Designing a nanobody against a YmaF family protein

The target is a YmaF family protein from Bacillaceae.

Target sequence: MECTRQPLQIPHAHFFQGVTEMKEGHFHNLTGFSKPLNGNSYDGHFHYIEGLTTFDNQHYHRYYAKTGPPIPMLDGSHYHLFFGKSYRNYTDSEPTQFGGVVYSQQQRPVHQHFYSGRTSGPIGY

Starting nanobody, numbered sequentially along the chain: QVQLVESGGGLAKPGGSLRLSCVATGTILRLLILGWYRQAPGKDRELVAEIGSNGLTNYADSVKGRFTISRDDAKNAVYLQMSDLKSEDTAVYYCNIYALLRRGGEDKGYLYWGQGTRVTVSS

Predicted starting complex, target first:
Amino acid sequence: MECTRQPLQIPHAHFFQGVTEMKEGHFHNLTGFSKPLNGNSYDGHFHYIEGLTTFDNQHYHRYYAKTGPPIPMLDGSHYHLFFGKSYRNYTDSEPTQFGGVVYSQQQRPVHQHFYSGRTSGPIGY
Amino acid sequence: QVQLVESGGGLAKPGGSLRLSCVATGTILRLLILGWYRQAPGKDRELVAEIGSNGLTNYADSVKGRFTISRDDAKNAVYLQMSDLKSEDTAVYYCNIYALLRRGGEDKGYLYWGQGTRVTVSS
């Protein structure tokens, strides 16, 4: 019977990049850093991602998602994939100030985007 | 179970063209990110092209202007049109599909790899 040592779980996060589907004649990009945790390429861990999309077509969307499990790379590191559905955008009929930011008075339909993306390898350890 | 079936590889002369195809079998709820990677002898696998759910593409610098990726979601397929082939394009090409499946009442993302199709470009 051979005893194999489990790989160490190391504190880390990931840079992530993603894009939304095209909808209402536009799309958005998502970039940021995941929430950190201790993990390795084989332990099934996940990260939370959250943020604001890029400002496109004079608006943005919030997003919040959990990544999938680690996907091992040949160098022994890993990355994650993710998908989700953004929160709704704000419209000109909403208050003109949100979170301390004054928004455009332009009218636009309320909508959401599906998005997907991937992370970098581990960072911050 | 989803499986990827690649085709279209083979032998080409410099300056020639090939069209790679990759079709996913099985029930898929939504295709998210589709791509092609390649691995030449003695080198690491590298991204060649990818296409996201919004239709935007990303290409390796070495293939820009010569290769075109496309997707056909009705057929669960991704294609790579390769033109102006060069000897340095010789490699095993792998398709890669990140897809959403319904499992246990939930939508879950899964990453699939093809088995590879060989492309040889020789003078």

All structures and binding effects described here are computed, and none is measured.

What does Y98→S do in the binder's CDR3? The variant ranks worse than the starting nanobody, which remains the working design. The tyrosine rests against target L81, whereas with serine the binder cannot be placed reliably. A small polar side chain probably cannot cover that leucine as a ring does.

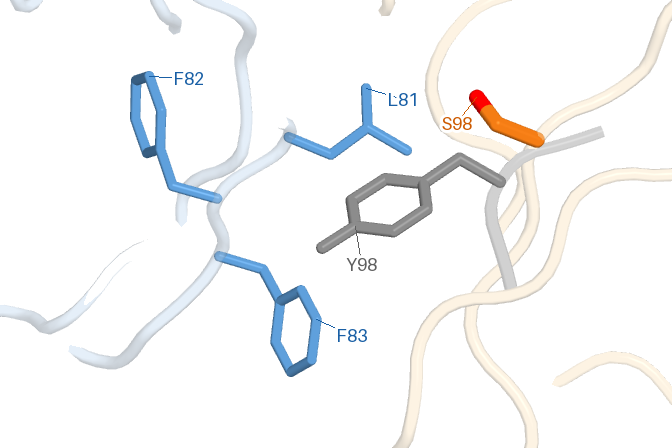
Binder Y98→S beside target L81, F82 and F83, with the old side chain gray, the new one orange and target residues blue. Each close-up shows one of several predicted models, with close polar atoms joined by dashes; some don't hold up in repeat predictions, and the text doesn't count them.

How do L32→H in CDR1 and G109→Y in CDR3 fare together? The modelled interface deteriorates, and both are dropped. Binder L32 lies against target F83 and S116, and binder G109 just grazes F83; the variant has no dependable binding position. Added polarity at 32 or added bulk at 109 could be responsible, but this step cannot separate them.

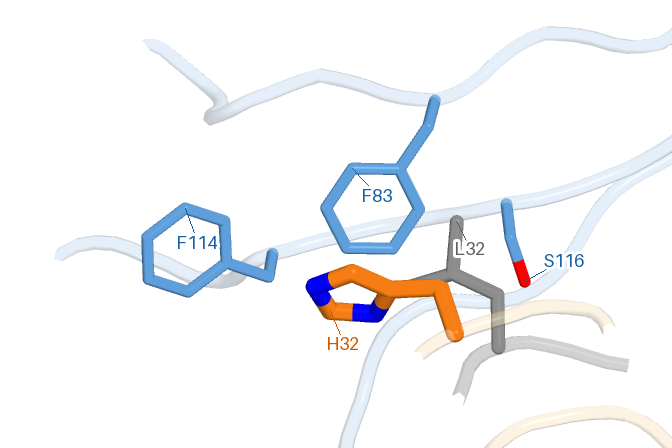
Binder L32→H with target F83, F114 and S116.

What comes of shortening a CDR3 side chain with L100→V? The design ranks better and becomes the working design. Leucine and valine both contact target F83, so the contacts alone do not explain the gain. The more compact valine may fit more comfortably beside the ring while keeping the contact hydrophobic.

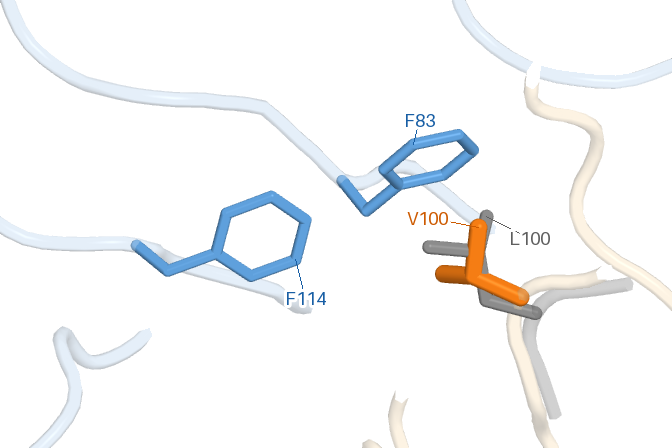
Binder L100→V near target F83 and F114.

Does reversing a charge with K108→E matter? The modelled interface deteriorates, so lysine stays. Binder K108 only brushes target F83, and with glutamate the binder's placement becomes uncertain. So faint a contact, with no salt bridge to lose, leaves the result unexplained.

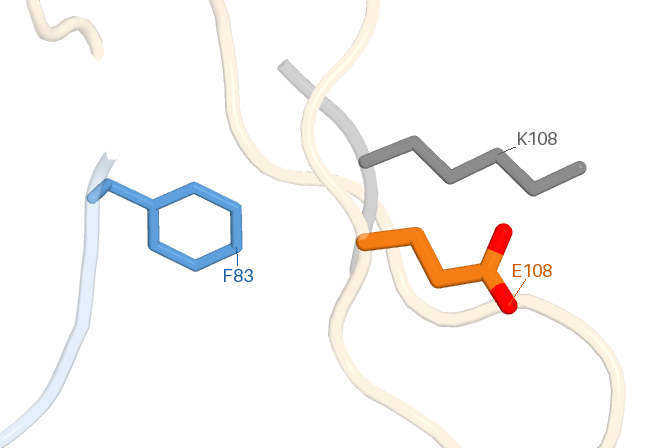
Binder K108→E next to target F83.

What happens with Y98→R? This substitution ranks worse and is discarded. The tyrosine's contact with target L81 gives way to a complex with no trustworthy arrangement. Arginine is large, but also flexible and charged, so its result alongside serine's suggests that this hydrophobic spot needs more than size.

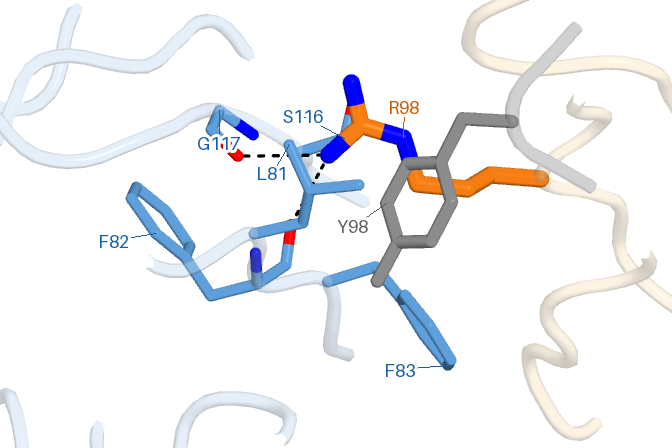
Binder Y98→R among target L81, F82, F83, S116 and G117.

How does the design respond to L32→I? The modelled interface deteriorates, and leucine is retained. In the working design, binder L32 nestles against target F83, F114 and S116, while the isoleucine variant cannot be positioned with confidence. Both side chains are hydrophobic and equal in size, which points to shape: isoleucine branches closer to the backbone and may fit this space less well.

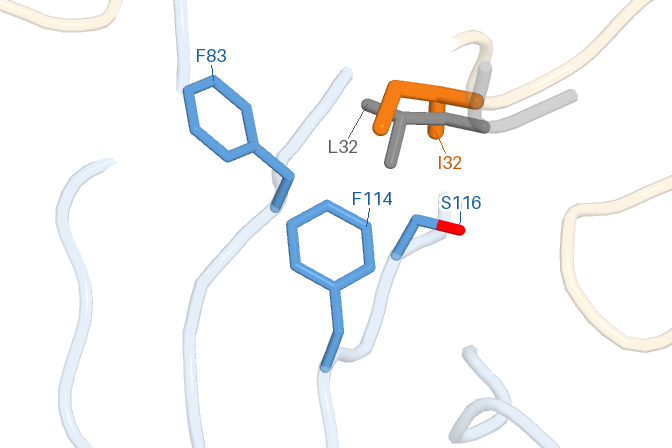
Binder L32→I beside target F83, F114 and S116.

What does adding a methyl group through G109→A do? The variant ranks worse and is set aside. The binder's glycine skims target F83, and alanine leaves the binding position unresolved. CDR3 may need glycine's small size or backbone freedom here, an inference that also fits the earlier pair containing G109→Y.

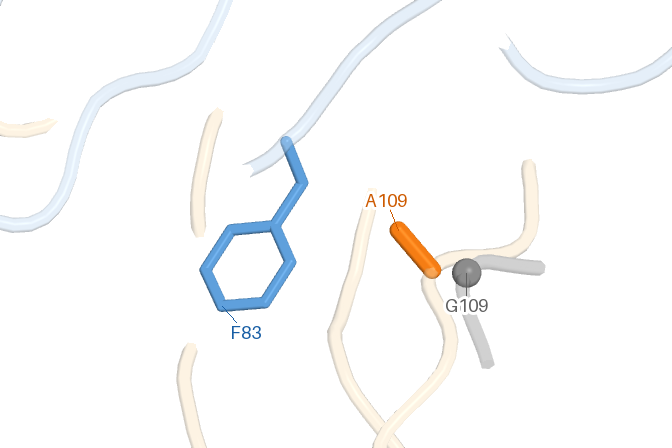
Binder G109→A near target F83.

And what of G52→L in CDR2? The modelled interface improves greatly, and L52 joins V100 in the working design. Glycine makes no lasting contact with the target, whereas leucine reaches target V19, a hydrophobic strand residue. Elsewhere, binder Y98 gains a hydrogen bond to the backbone of target F82. Covering the valine plausibly adds favorable packing and helps settle the rest of the binder.

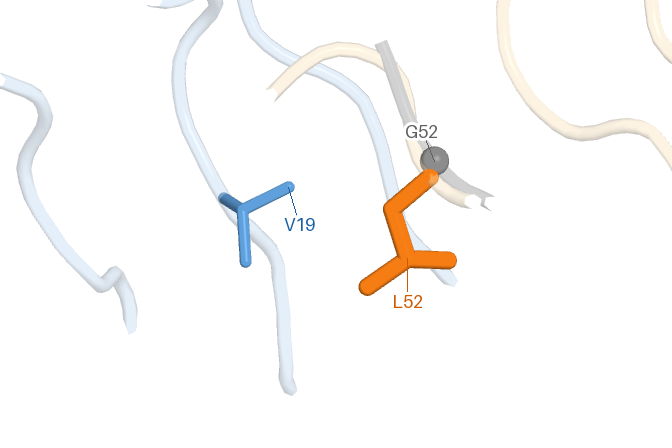
Binder G52→L with target V19.

What follows from combining N54→M and Y98→P? The design ranks far worse, and neither is kept. Binder N54 touches target V19, E21 and F27; methionine keeps the first two but trades F27 for F114, Y115 and S116. Proline at 98 meets target I71 and L81, giving up both the packing and the hydrogen bond with F82. The binder also shifts, and its R30, I33 and L56 lose target F114, G117 and F27, respectively. The disruption is broad and cannot be assigned to either substitution alone.

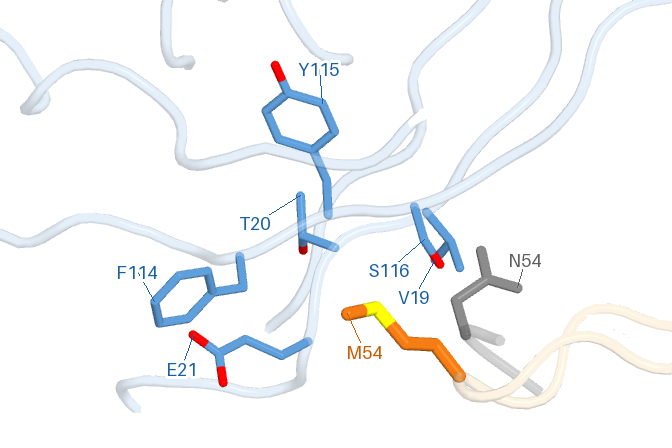
Binder N54→M with target V19, T20, E21, F114, Y115 and S116, the old binder overlaid on the new pose.

How does R30→Y in CDR1 turn out? It ranks worse, so arginine remains. Binder R30 forms a salt bridge with target E21 and leans on target F114. Tyrosine preserves the F114 contact, and binder L32 gains one too, but the salt bridge disappears. The charge pair seems to be worth more than the extra packing.

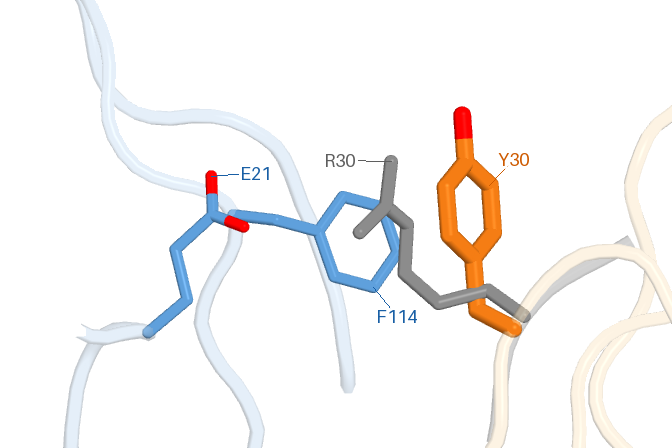
Binder R30→Y near target E21 and F114.

What is the effect of N54→P together with Y98→F? The modelled interface deteriorates sharply, and the pair is rejected. Proline at 54 loses the asparagine's contacts with target V19, E21 and F27, and binder L56 also parts from F27. Phenylalanine at 98 still lies against target L81 and F82 but, lacking the hydroxyl, makes no hydrogen bond to the F82 backbone. Either set of losses could contribute, and their shares are unknown.

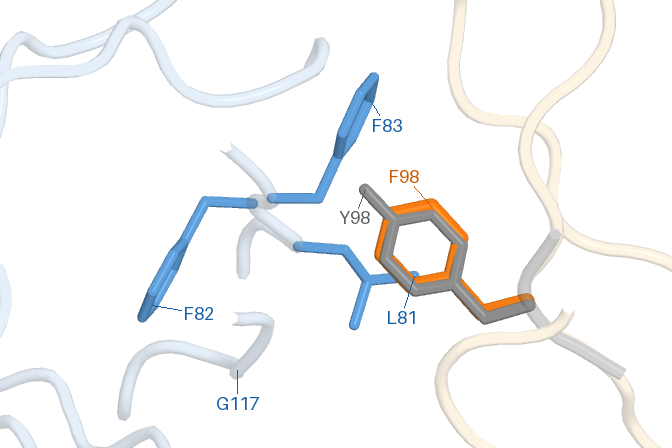
Binder Y98→F beside target L81, F82, F83 and G117.

Where do S53→I and L56→A, both in CDR2, take the design? It ranks better, and both enter the working design. Binder S53 only glances off target V19, T20, E21, M22 and S116, while isoleucine sits firmly against V19, T20, E21 and F114. Alanine at 56 gives up the leucine's contact with target F27. Fuller packing at 53 may outweigh that loss, although this step does not isolate either substitution.

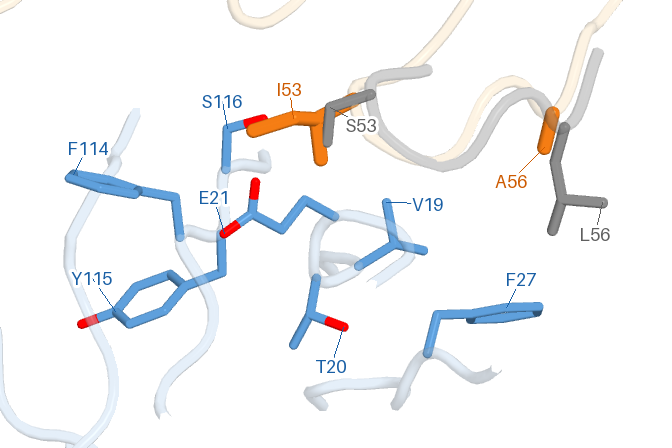
Binder S53→I and L56→A with target V19, T20, E21, F27, F114, Y115 and S116.

What if that isoleucine becomes aromatic, with I53→Y? The modelled interface deteriorates, and I53 is kept. Tyrosine still touches target E21 and F114 but exchanges V19 and T20 for Y115 and S116. The salt bridge between binder R30 and target E21 is also lost. The larger ring may disturb that charge pair, whose loss likewise accompanies the poorer ranking of R30→Y.

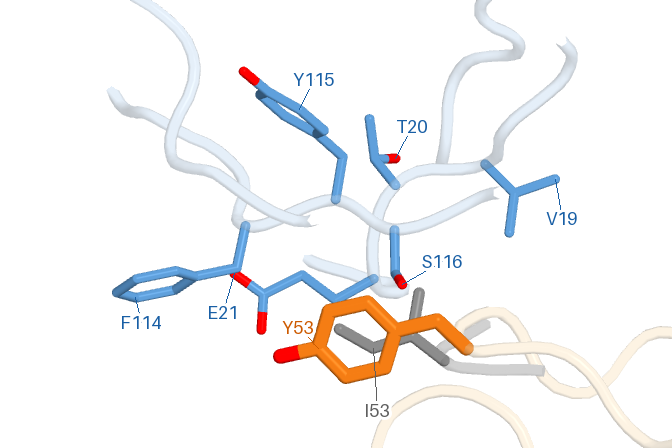
Binder I53→Y among target V19, T20, E21, F114, Y115 and S116.

How does I33→N in CDR1 compare? It ranks worse and is not carried forward. Binder I33 lies over target S116 and G117, which asparagine scarcely reaches. Glycine has no side chain to cover the target strand there, so a branched hydrophobic partner probably fills the space better than a polar amide.

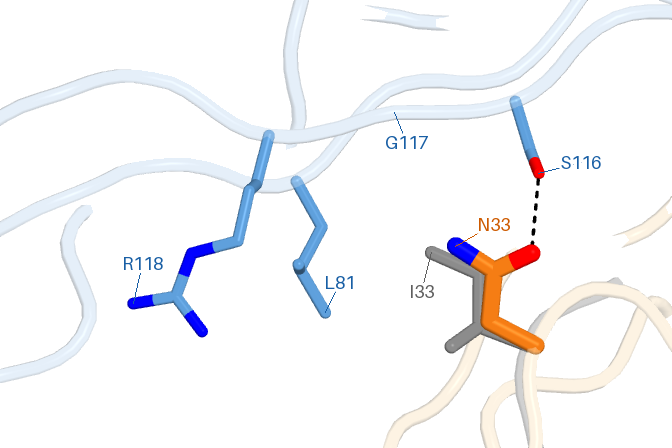
Binder I33→N near target L81, S116, G117 and R118.

What does the larger side chain of V100→F bring? The modelled interface deteriorates, leaving valine in place. Phenylalanine keeps the contact with target F83 and adds target F114, but binder Y98 loses its hydrogen bond to the target F82 backbone. With valine ranking above both leucine and phenylalanine, a compact side chain appears to fit best, even when a larger one touches more.

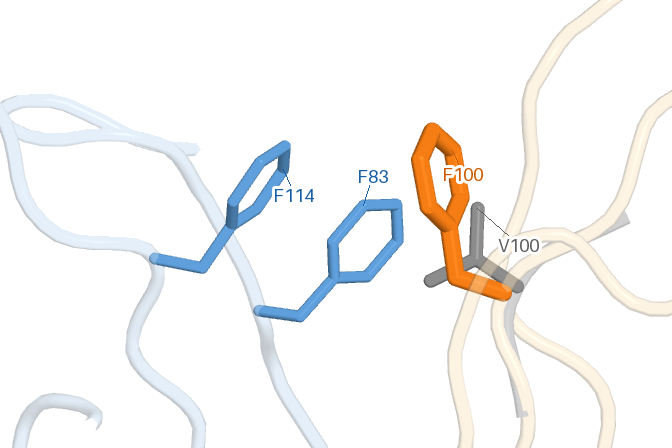
Binder V100→F beside target F83 and F114.

Does L111→I in CDR3 make a difference? The ranking is essentially unchanged, and the working design keeps leucine. Binder L111 contacts target L81, and isoleucine contacts both L81 and target I71. Unlike position 32, this position seems to accept either hydrophobic shape.

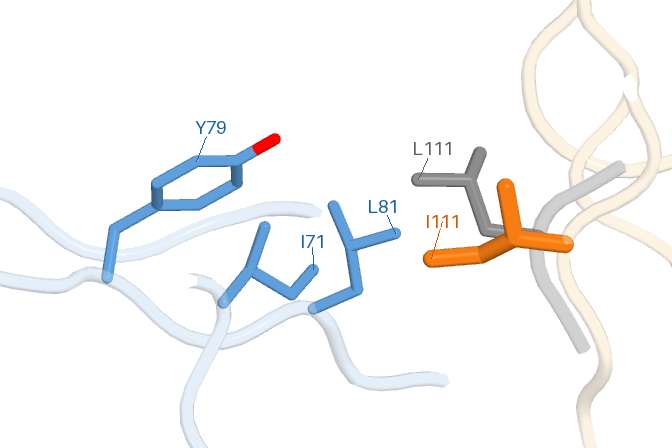
Binder L111→I with target I71, Y79 and L81.

What results when I53→A is paired with Y98→D? The variant ranks far worse, and both are discarded. Binder I53 covers target V19, T20, E21 and F114, while binder Y98 spans target L81, F82 and F83 and supplies the backbone hydrogen bond. With both replaced, no reliable complex emerges. Lost bulk at 53 and a charge facing hydrophobic residues at 98 are both plausible causes.

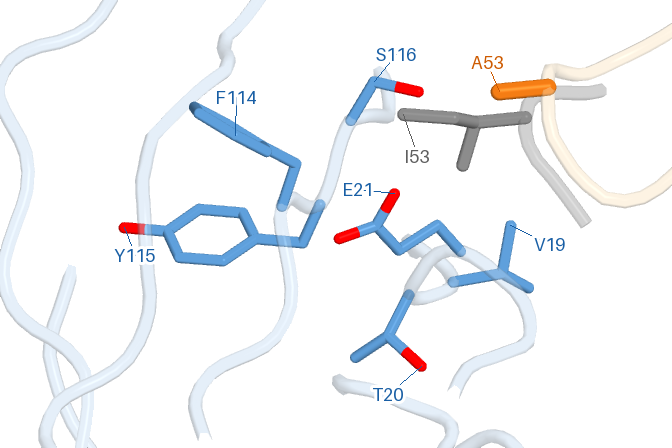
Binder I53→A among target V19, T20, E21, F114, Y115 and S116.

How does a flexible hydrophobic side chain fare in Y98→M? The modelled interface deteriorates greatly, so tyrosine stays. Methionine still reaches target L81 and F83 but loses both the packing against target F82 and the hydrogen bond to its backbone. As a lone substitution, it suggests that hydrophobicity is not enough here, and that the ring, the hydroxyl or both matter.

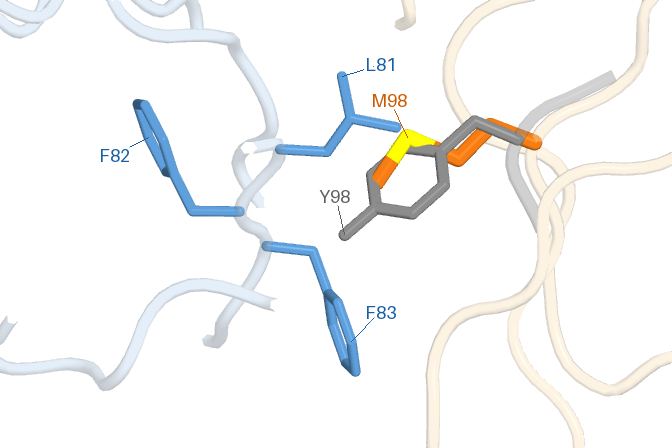
Binder Y98→M beside target L81, F82 and F83.

Which design ranks best overall? It is the one carrying G52→L, S53→I, L56→A and L100→V. It ranks far better than the starting nanobody, and its interface is predicted with confidence.

Final sequence: QVQLVESGGGLAKPGGSLRLSCVATGTILRLLILGWYRQAPGKDRELVAEILINGATNYADSVKGRFTISRDDAKNAVYLQMSDLKSEDTAVYYCNIYAVLRRGGEDKGYLYWGQGTRVTVSS

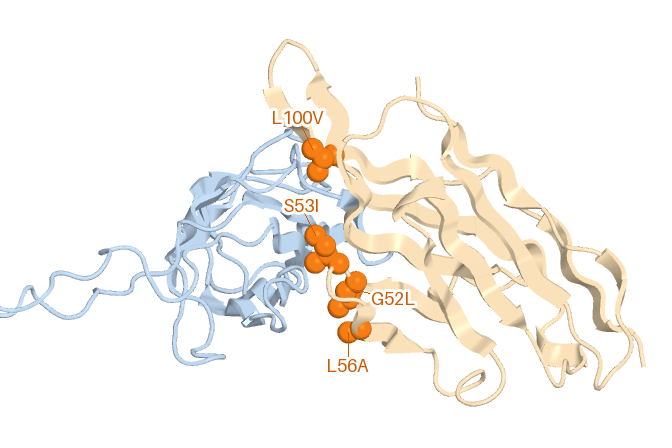
The whole final complex, with the target pale blue, the binder pale orange and side chains that differ from the start as orange spheres.

What does this target want from a binder? The predictions favor closely fitted hydrophobic cover over its strands, supported by specific polar contacts. Along target L81, F82 and F83, they favor tyrosine at binder position 98 for its packing and backbone hydrogen bond, compact valine at 100, leucine at 32, and leucine or isoleucine at 111. Over target S116 and G117, they prefer isoleucine to asparagine at binder position 33.

Around target V19 and E21, the predictions favor binder L52 and I53 for packing and R30 for its salt bridge. Binder N54 also contacts this patch, though it is never varied alone. The final model further pairs binder E50 with target R118 in a salt bridge and sets binder D44 against target L74, but neither position is tested.

The predictions disfavor replacing binder Y98, placing aromatic rings at 30, 53 or 100, changing the branching at 32, reversing the charge at 108 and enlarging G109. Extra contacts are not expected to help when they cost the salt bridge to target E21 or the hydrogen bond to the backbone of target F82.